# Shaping an antibody interface against a BON domain-containing protein

The target is a BON domain-containing protein from Mycoplana dimorpha: MNADMSPDRGVDHLGLVESVRCALAMSPDIELAGIEVEAQGNDIVLRGTCRSALGAATARRIAEEIAGPEHVHTVIIIARDDDR

The starting antibody Fv, numbered sequentially along each chain: VH: QVQLQQSDAELVKPGASVKISCKASGYTYTRDYMHWAKQKPEQGLEWIGYIYLGNGDTKYNEKFKGKATLTADKSSSTAYMQLNSLTSEDSAVYFCKRTFLNHWGQGTTLTVSS VL: DIQMTQSPASLSVSVGETVTITCRASENINKLLAWYQQKQGKSPQLLVYAASYLADGVPSRFSGSGSGTQYSLKINSLQSEDFGSYYCQHIFAFPYTFGGGTRLEIK

This is the structural model for those sequences.
Amino acid sequence: MNADMSPDRGVDHLGLVESVRCALAMSPDIELAGIEVEAQGNDIVLRGTCRSALGAATARRIAEEIAGPEHVHTVIIIARDDDR
Amino acid sequence: QVQLQQSDAELVKPGASVKISCKASGYTYTRDYMHWAKQKPEQGLEWIGYIYLGNGDTKYNEKFKGKATLTADKSSSTAYMQLNSLTSEDSAVYFCKRTFLNHWGQGTTLTVSS
Amino acid sequence: DIQMTQSPASLSVSVGETVTITCRASENINKLLAWYQQKQGKSPQLLVYAASYLADGVPSRFSGSGSGTQYSLKINSLQSEDFGSYYCQHIFAFPYTFGGGTRLEIK
């Protein structure tokens, strides 16, 4: 009995992850380079902290343009520098 | 400033082995992938494989399995490629590079000559 | 393996002309494609990633496009510093193959 649970051949999530990481690193908003990008199945998860909702939305848009909107999930916390 | 500094050119005889180094500086090394590529003068570029610098995980182009071995040393921020059982077909310029970032090493020329 | 068929293999053109270089993938690569420029004796340099995004510092006369299996790099109004070799590479699936290259020469 074969228990071969081979992954989807011809698809490598590293290429997708690295493309999103590169695009975030090249954004004019330099804090986006600090956002972690990981694959979960066929999807992309963005994790990290931004100083504004605009930054988080920009990171999501960039990832969605590369991976598709239905394949992007964000876990981004908005943390302002002047929080008490 | 990000830099990838490769080891010097090598002139070797067939059957020997060489170890090419690629030292990274100017960025956080351990969360990145180092790719290697081969370029012969009349042929284009070939992707050899990568190493994940955080834990040493590797992937190879099947064409280079048994020919190339990728390793890394976190403490010195240096990736290595060993090429075994050299023949004239292995004469080429070899590059290390970060994934999509515009950071390639300067290349290491390997000449295998009898 | 996904094969990348790059064309033309070489071009002789004059400064000021517009050039299009193409890459055809043997299967869908979902825009996971980069373009590189290489000057004689130098390392390749990234021009375009994810099919259409310009790398930092790349002049706007360069543009990438395409989807599925068909991709193009366009250079408008060629400058003297644009001569050299150009390569595409996909990173959709292992192994990450390159196109055969295009050598762009002064006419």
């Amino acid at each position: 009995m074969n228990a071969d649970m081979s992954p989807d051949r011809g698809v490598d999530h590293l290429g997708l992850v690295e493309s999103v990481r590169c695009a975030l690193a090249m954004s004019p908003d330099i804090e986006l380079a600090g956002i972690e990008v990981e694959a979960q199945g066929n999807d992309i998860v963005l994790r990290g902290t931004c100083r504004s909702a605009l930054g988080a939305a920009t990171a999501r848009r960039i990832a969605e343009e590369i991976a598709g909107p239905e394949h992007v999930h964000t876990v981004i916390i908005i943390a302002r520098d002047d929080d008490r | 400033q990000v830099q990838l500094q490769q080891s010097d050119a090598e002139l070797v005889k067939p059957g020997a082995s060489v170890k090419i180094s690629c030292k990274a500086s100017g960025y956080t090394y351990t969360r990145d992938y180092m790719h290697w590529a081969k370029q012969k003068p009349e042929q284009g570029l070939e992707w050899i494989g990568y190493i994940y610098l955080g834990n040493g995980d590797t992937k190879y182009n099947e064409k280079f399995k048994g020919k190339a071995t990728l390793t890394a040393d976190k403490s010195s921020s240096t990736a290595y490629m060993q090429l075994n059982s050299l023949t004239s077909e292995d004469s080429a310029v070899y590059f290390c590079k970060r994934t999509f970032l515009n950071h390639w090493g300067q290349g290491t020329t390997l000449t295998v000559s009898s | 393996d996904i094969q990348m068929t790059q064309s033309p293999a070489s071009l002789s053109v004059s400064v000021g002309e517009t050039v299009t270089i193409t890459c055809r993938a043997s299967e869908n690569i979902n825009k996971l494609l980069a373009w590189y420029q290489q000057k004689q004796g130098k390392s390749p340099q990234l021009l375009v990633y994810a099919a259409s995004y310009l790398a930092d510092g790349v002049p706007s006369r360069f543009s990438g496009s395409g989807s599925g299996t068909q991709y193009s790099l366009k250079i408008n109004s060629l400058q003297s510093e644009d001569f050299g070799s150009y390569y595409c590479q996909h990173i959709f699936a292992f192994p990450y193959t390159f196109g055969g290259g295009t050598r762009l020469e002064i006419k």

Every structure and outcome described here comes from computational prediction, and none from measurement.

## The CDR3 loops and the heavy-chain edge

What happens when heavy F100Y, light I91V and light F94R are made together? The design ranks far higher than the start and becomes the running best.

Light F94 only grazes target D12. The arginine forms a salt bridge with it, lies against target D8 and hydrogen-bonds to the target backbone at P7, D8 and G10. Heavy Y100 adds target R21 to its contact with C22, light V91 stays on target G15, and heavy R31 loses its salt bridge to target E36. A positive charge beside an acidic loop is a plausible source of the gain, though no mutation is tested alone.

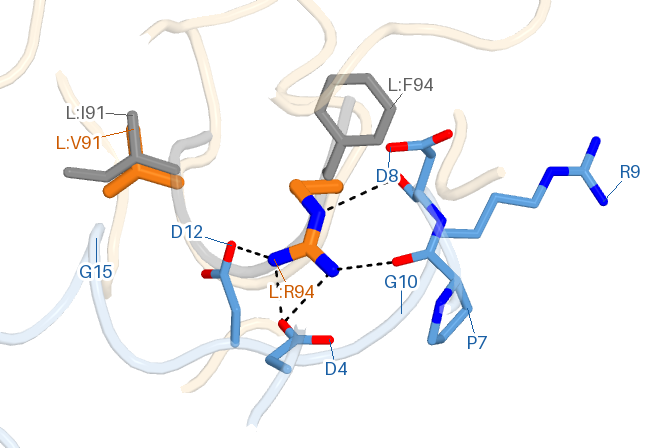
Light F94R and I91V near target D8, D12 and G15, with old side chains gray, new ones orange and target residues blue. These views use one predicted model apiece and draw its polar contacts as dashes; some don't hold up in repeat predictions, and the text doesn't count them.

How does this design respond to heavy R31Y, heavy K59W and light F92L? It scores far below the running best, and the mutations are dropped. Heavy R31 gives up a salt bridge, now with target E38, and heavy K59 its contacts with target P7 and D8. Neither aromatic replacement finds a lasting partner. Light L92 merely brushes target V11, and the salt bridges from heavy K65 to target D8 and from light D1 to target R9 disappear. Lost charge pairing and looser packing may both contribute.

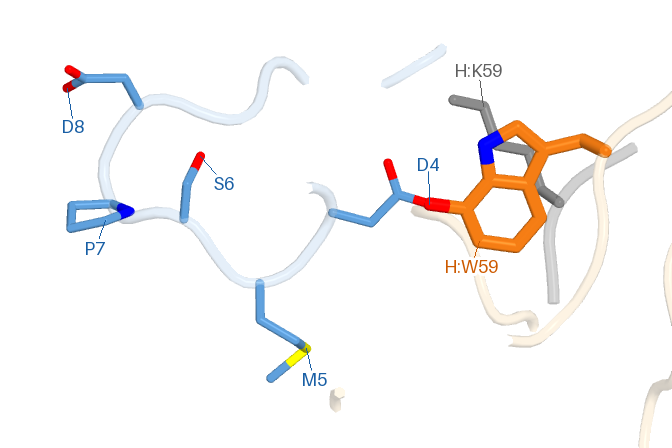
Heavy K59W beside the target loop from D4 to D8.

## Around target L14 and L16

Does light L32Y alone change the ranking? It ranks far lower. Light L32 rests against target L16, pairing two aliphatic side chains, whereas the tyrosine variant cannot be placed reliably on the target. The larger, stiffer ring may not fit, but there are no dependable new contacts to confirm that.

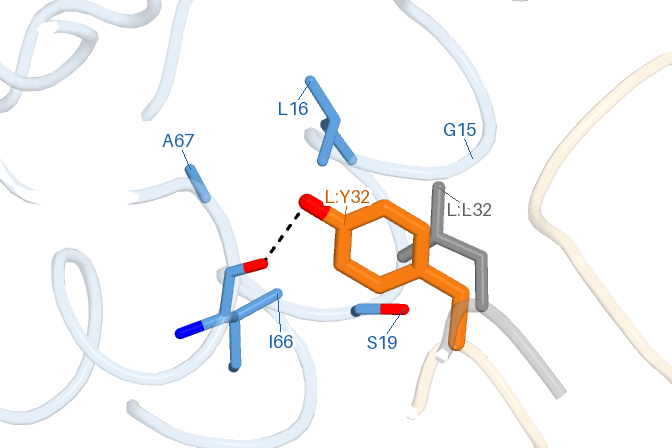
Light L32Y near target G15, L16, S19 and I66.

What about exchanging a ring for a flexible chain, with heavy Y33M? The predicted loss is large. Heavy Y33 lies against target L14, and with methionine the model settles on no trustworthy arrangement of the complex. Since methionine is also hydrophobic, the position may depend on tyrosine's flat shape or its hydroxyl.

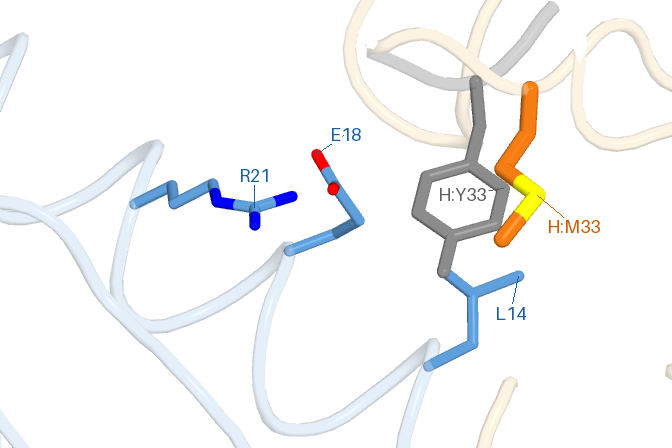
Heavy Y33M near target L14, E18 and R21.

Where do heavy D57A, heavy K59I and light L32E leave the design? Far below the running best, with its placement uncertain. Heavy D57 has no stable target contact to lose, but heavy K59 engages target P7 and D8, and light L32 covers target L16. Removing a positive charge near an aspartate could hurt, as could putting a carboxylate against a leucine. This round cannot tell those effects apart.

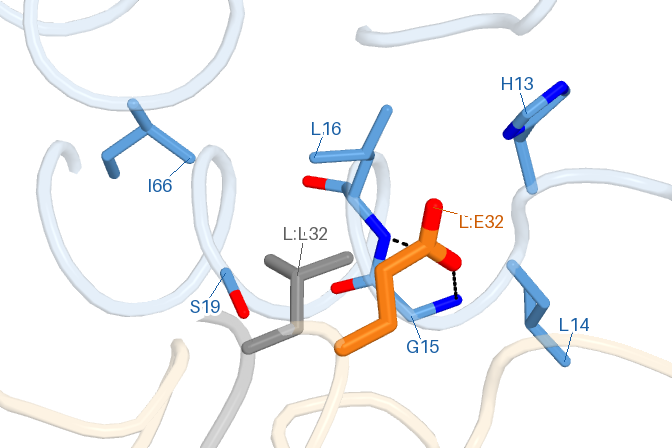
Light L32E near target G15, L16 and I66.

Suppose heavy Y33L is paired with heavy T99R: what follows? The modelled interaction gets much weaker, so the first round's design remains the running best. Heavy T99 sits against target E18, which an arginine could in principle pair with, yet the variant yields no reliable complex. The long side chain may crowd the site, or leucine may cover target L14 less well than heavy Y33 does.

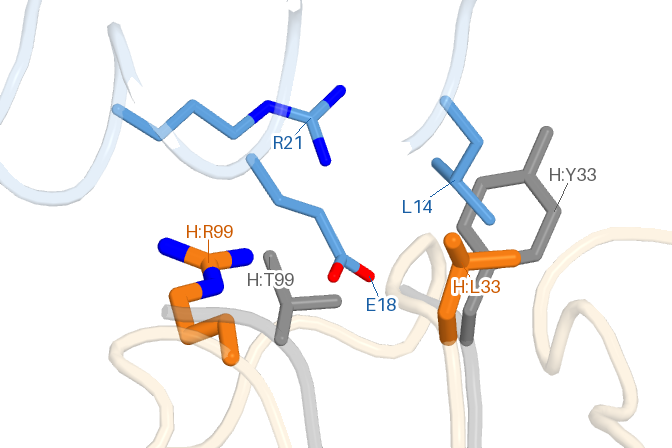
Heavy T99R and Y33L, laid onto the earlier design's pose, near target L14, E18 and R21.

## Light CDR2 and the target helices

What do the adjacent mutations light L54I and A55F bring? A predicted gain, and both are carried forward. Light A55 touches target M26, while phenylalanine reaches both C22 and M26. Light position 54 goes from a glancing contact with target M26 to nothing steady.

Elsewhere, heavy R31 regains target E36 and heavy K59 adds polar contacts with target D4 and S6, while light Y49 leaves target M26. A ring spanning two sulfur-containing side chains is a reasonable explanation, although the isoleucine may share the credit.

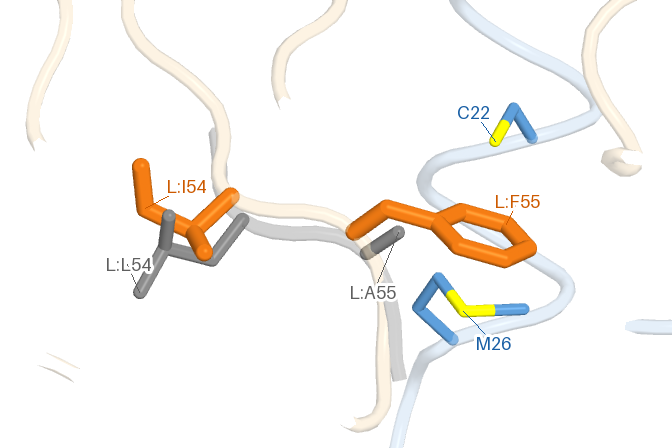
Light A55F and L54I beside target C22 and M26.

How do light L32K and A50L fare on this new background? They rank far lower and are discarded. In the running best, light L32 meets target G15 and L16, and the small light A50 fits against target I66. The variant has no convincing docked position. A charge on a nonpolar patch, extra bulk against target I66, or both could be responsible.

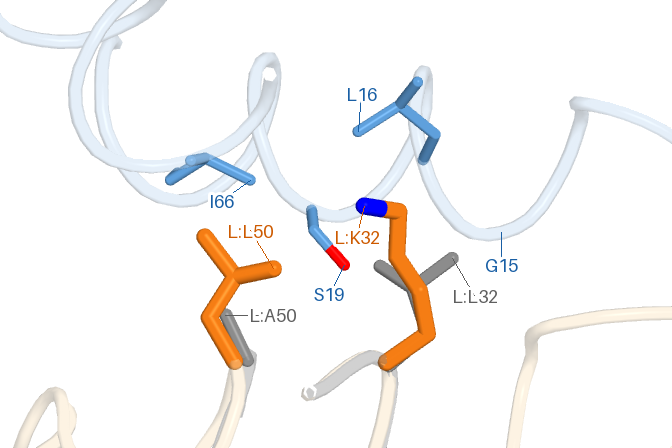
Light L32K and A50L, laid onto the earlier design's pose, near target G15, L16 and I66.

## The target stretch from P7 to L16

Does removing a single hydroxyl, through heavy Y50F, make a difference? Yes, the variant scores far below the running best. Either ring lies against target L14, so the local contacts do not explain the drop. Farther away, hydrogen bonds from heavy K59 to target S6 and from the heavy R31 backbone to target R21 are lost. The hydroxyl may help position the interface indirectly.

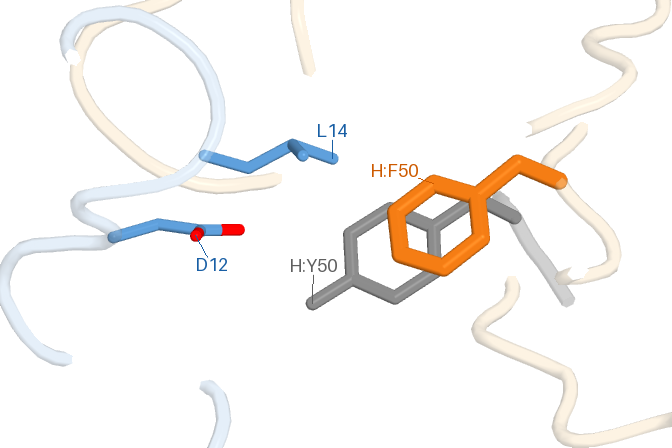
Heavy Y50F beside target D12 and L14.

And if light L32I comes with light R94Y? The result is a large predicted loss. Isoleucine preserves the contacts with target G15 and L16. Tyrosine hydrogen-bonds to target D12 and keeps the backbone link to target G10, but lacks arginine's salt bridge and its bonds to the target P7 and D8 backbone. Heavy K59 also lets go of target D4 and S6. The contacts point toward light position 94, without clearing the isoleucine.

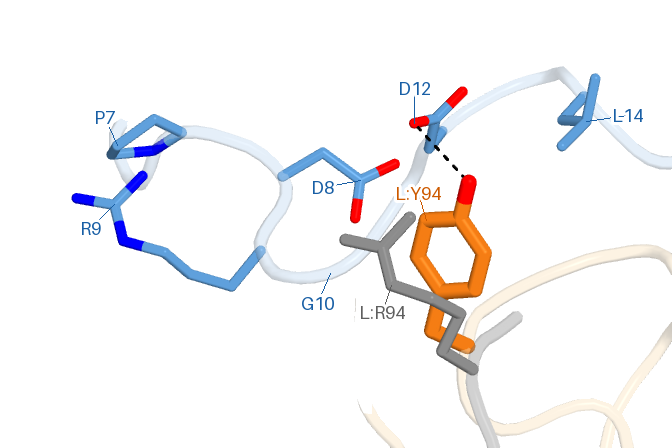
Light R94Y beside target P7, D8, G10 and D12.

What does light F92N do by itself? It makes the modelled interaction much weaker. Phenylalanine rests on target V11, whereas the small, polar asparagine leaves it and only skims target D12. Heavy-chain hydrogen bonds to target S6 and R21 go too. Together with the faint contact made earlier by leucine, this suggests that target V11 is best covered by a broad ring.

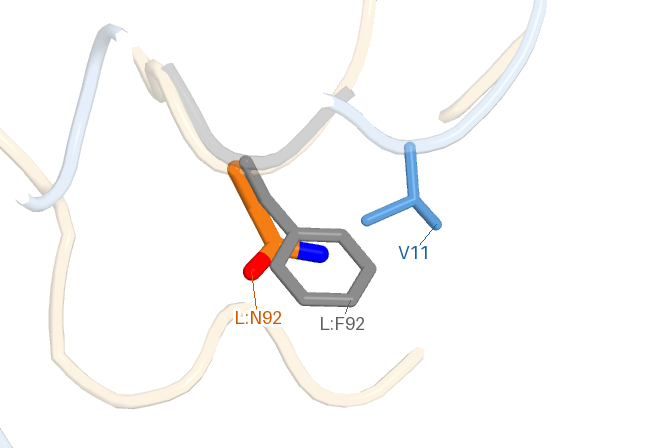
Light F92N beside target V11.

## The helical surface around target I66

What comes of trading one aromatic for another with light Y53W? The design ranks higher and takes over as the running best. Tyrosine hydrogen-bonds to target E65 and touches I66. Tryptophan gives up that bond but spreads across target A23, I62, E65 and I66, bridging two helices. The wider, mostly nonpolar contact appears to outweigh both that bond and the polar contacts lost by heavy R31 and K59.

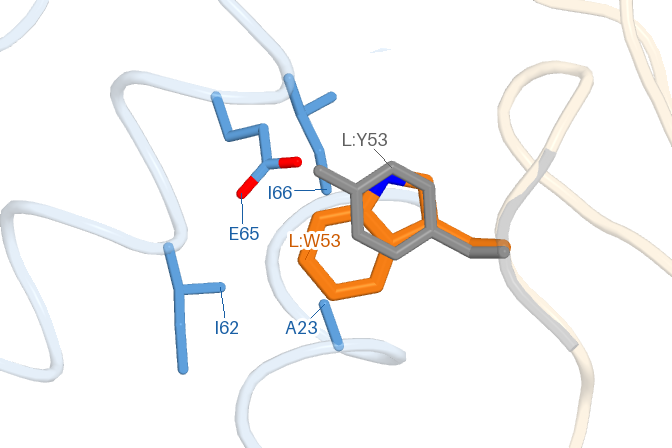
Light Y53W among target A23, I62, E65 and I66.

With that tryptophan in place, how does light L32R compare? It ranks far lower. The leucine's contact with target L16 gives way to a complex the model cannot define with confidence. As with tyrosine, a larger and more polar side chain seems poorly matched to this nonpolar spot.

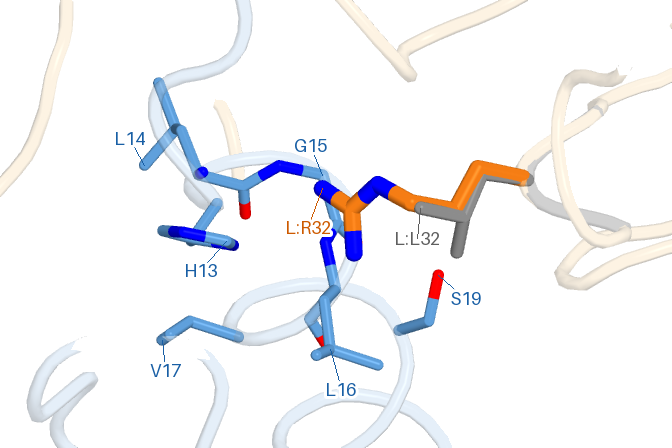
Light L32R, laid onto the earlier design's pose, near target G15, L16 and S19.

## The CDR3 loops and their neighbours

What if light L32R is accompanied by heavy Y100R and light V91P? The predicted loss is again large, and no dependable binding geometry emerges. Heavy Y100 lies against target R21, so arginine there might bring like charges together. Proline could distort the loop where light V91 meets target G15. Because light L32R alone already causes a large loss, the round says little about its companions.

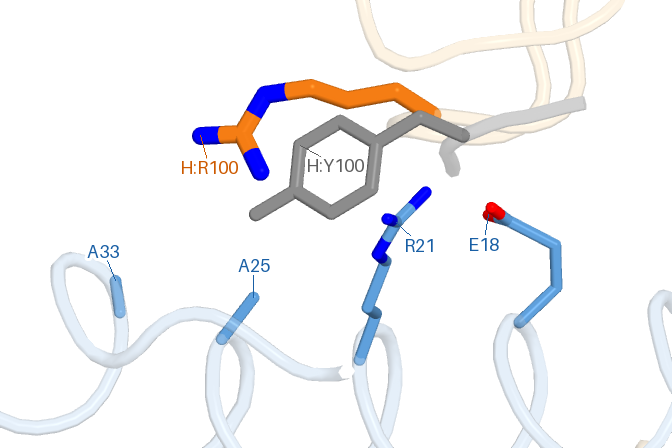
Heavy Y100R, laid onto the earlier design's pose, near target E18, R21 and A25.

How does shifting bulk between loops, with light W53L and V91Y, turn out? The pair scores far below the running best. Of tryptophan's partners, leucine retains only target I66. Light Y91 stays on target G15 and adds a hydrogen bond to target S19, but the antibody shifts, and heavy K59 and Y60 lose contacts with the target loop at S6 and D8. New light-chain salt bridges to target D8 and R9 apparently do not compensate. Reduced helix coverage and crowding near the glycine are both possible causes.

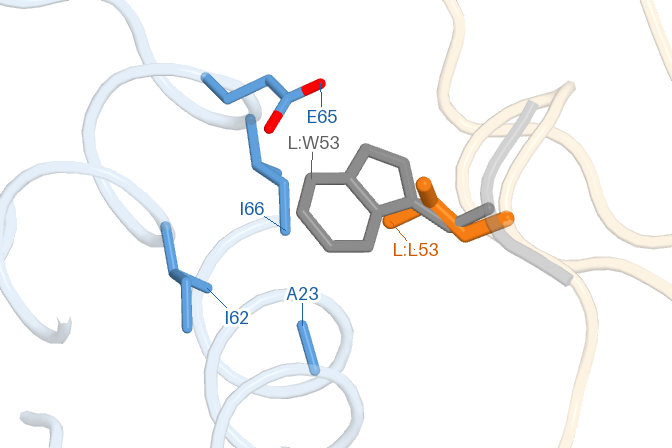
Light W53L among target A23, I62, E65 and I66.

What is the effect of combining heavy Y50F with heavy Y100N? The modelled interaction gets much weaker. Heavy F50 still meets target L14, but asparagine abandons the tyrosine's contact with target R21 and hardly reaches C22. The antibody moves, again loosening heavy K59 and Y60 from the target loop. Heavy Y50F is costly on its own, so the asparagine's share is unknown.

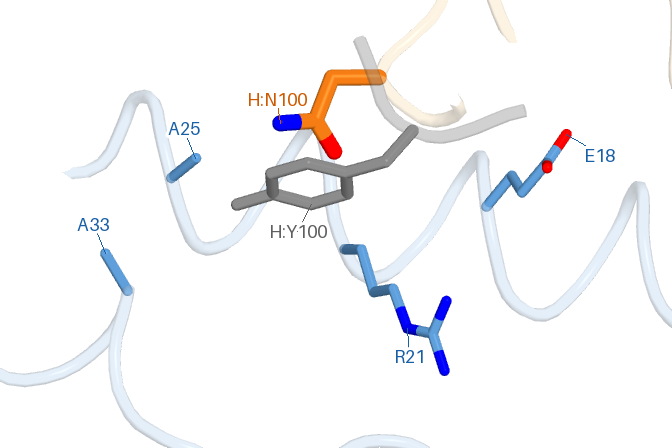
Heavy Y100N near target E18, R21 and A25.

Where do light F92I and R94K land, one staying hydrophobic and the other positive? They rank lower than the running best and are not kept. Isoleucine makes only fleeting contact with target V11 and D12. Lysine rests on target G10 without reproducing arginine's hydrogen bonds or its salt bridge to target D12. Light E27 gains a salt bridge to target R9, while heavy K59 and Y60 lose their loop contacts. Shape probably matters alongside chemical class: arginine's flat, branched tip can donate hydrogen bonds across a wider span than lysine's amine.

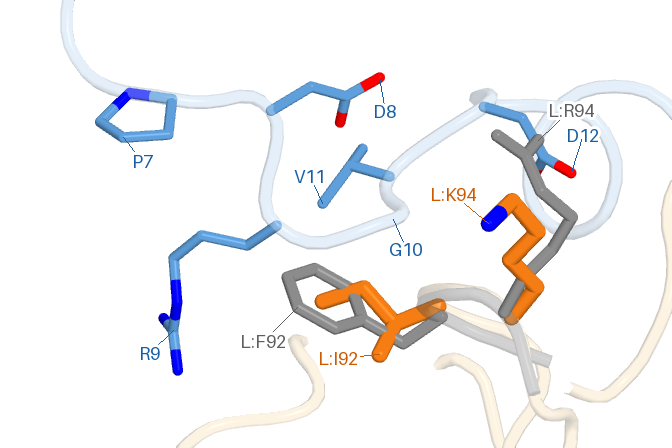
Light R94K and F92I beside the target loop from P7 to D12.

## The interface as a whole

The best design overall is the one produced by the light Y53W round: VH: QVQLQQSDAELVKPGASVKISCKASGYTYTRDYMHWAKQKPEQGLEWIGYIYLGNGDTKYNEKFKGKATLTADKSSSTAYMQLNSLTSEDSAVYFCKRTYLNHWGQGTTLTVSS VL: DIQMTQSPASLSVSVGETVTITCRASENINKLLAWYQQKQGKSPQLLVYAASWIFDGVPSRFSGSGSGTQYSLKINSLQSEDFGSYYCQHVFARPYTFGGGTRLEIK

It carries heavy F100Y and light Y53W, L54I, A55F, I91V and F94R. It ranks far higher than the start, and its interface is predicted with confidence.

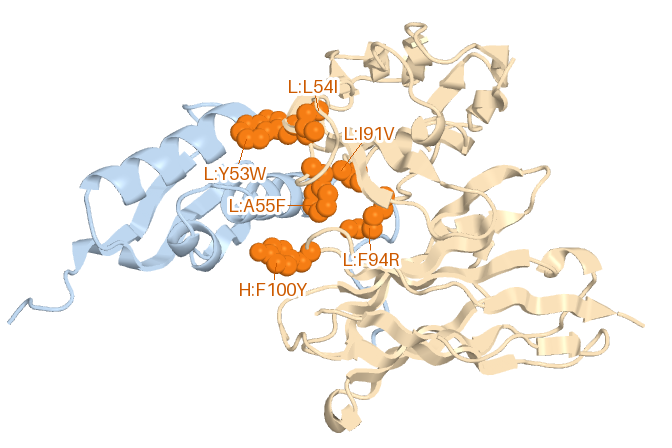
The final complex, with the target pale blue, the binder pale orange and side chains that differ from the start as orange spheres.

Along the target loop from S6 to D12, the predictions favor positive charges and hydrogen-bond donors. Arginine at light 94 engages both the loop backbone and target D12, supported by light Y96, while heavy K59 and K65 meet target D8. The loop's nonpolar V11 is best matched by phenylalanine at light 92.

On the helices, they favor broad aromatic surfaces: tryptophan at light 53 across target A23, I62, E65 and I66, phenylalanine at light 55 over target C22 and M26, and tyrosine at heavy 100 against target R21. Only the tryptophan's benefit is shown in isolation. Around target L14 and L16, they favor keeping tyrosines at heavy 33 and 50 and leucine at light 32.

The clearest things to avoid are a bulky or charged residue at light 32, methionine at heavy 33, loss of the hydroxyl at heavy 50 and a small polar residue at light 92. Replacing light R94 or heavy K59, or substantially enlarging light A50, light V91 or heavy T99, also accompanies predicted losses, though only in rounds with other mutations.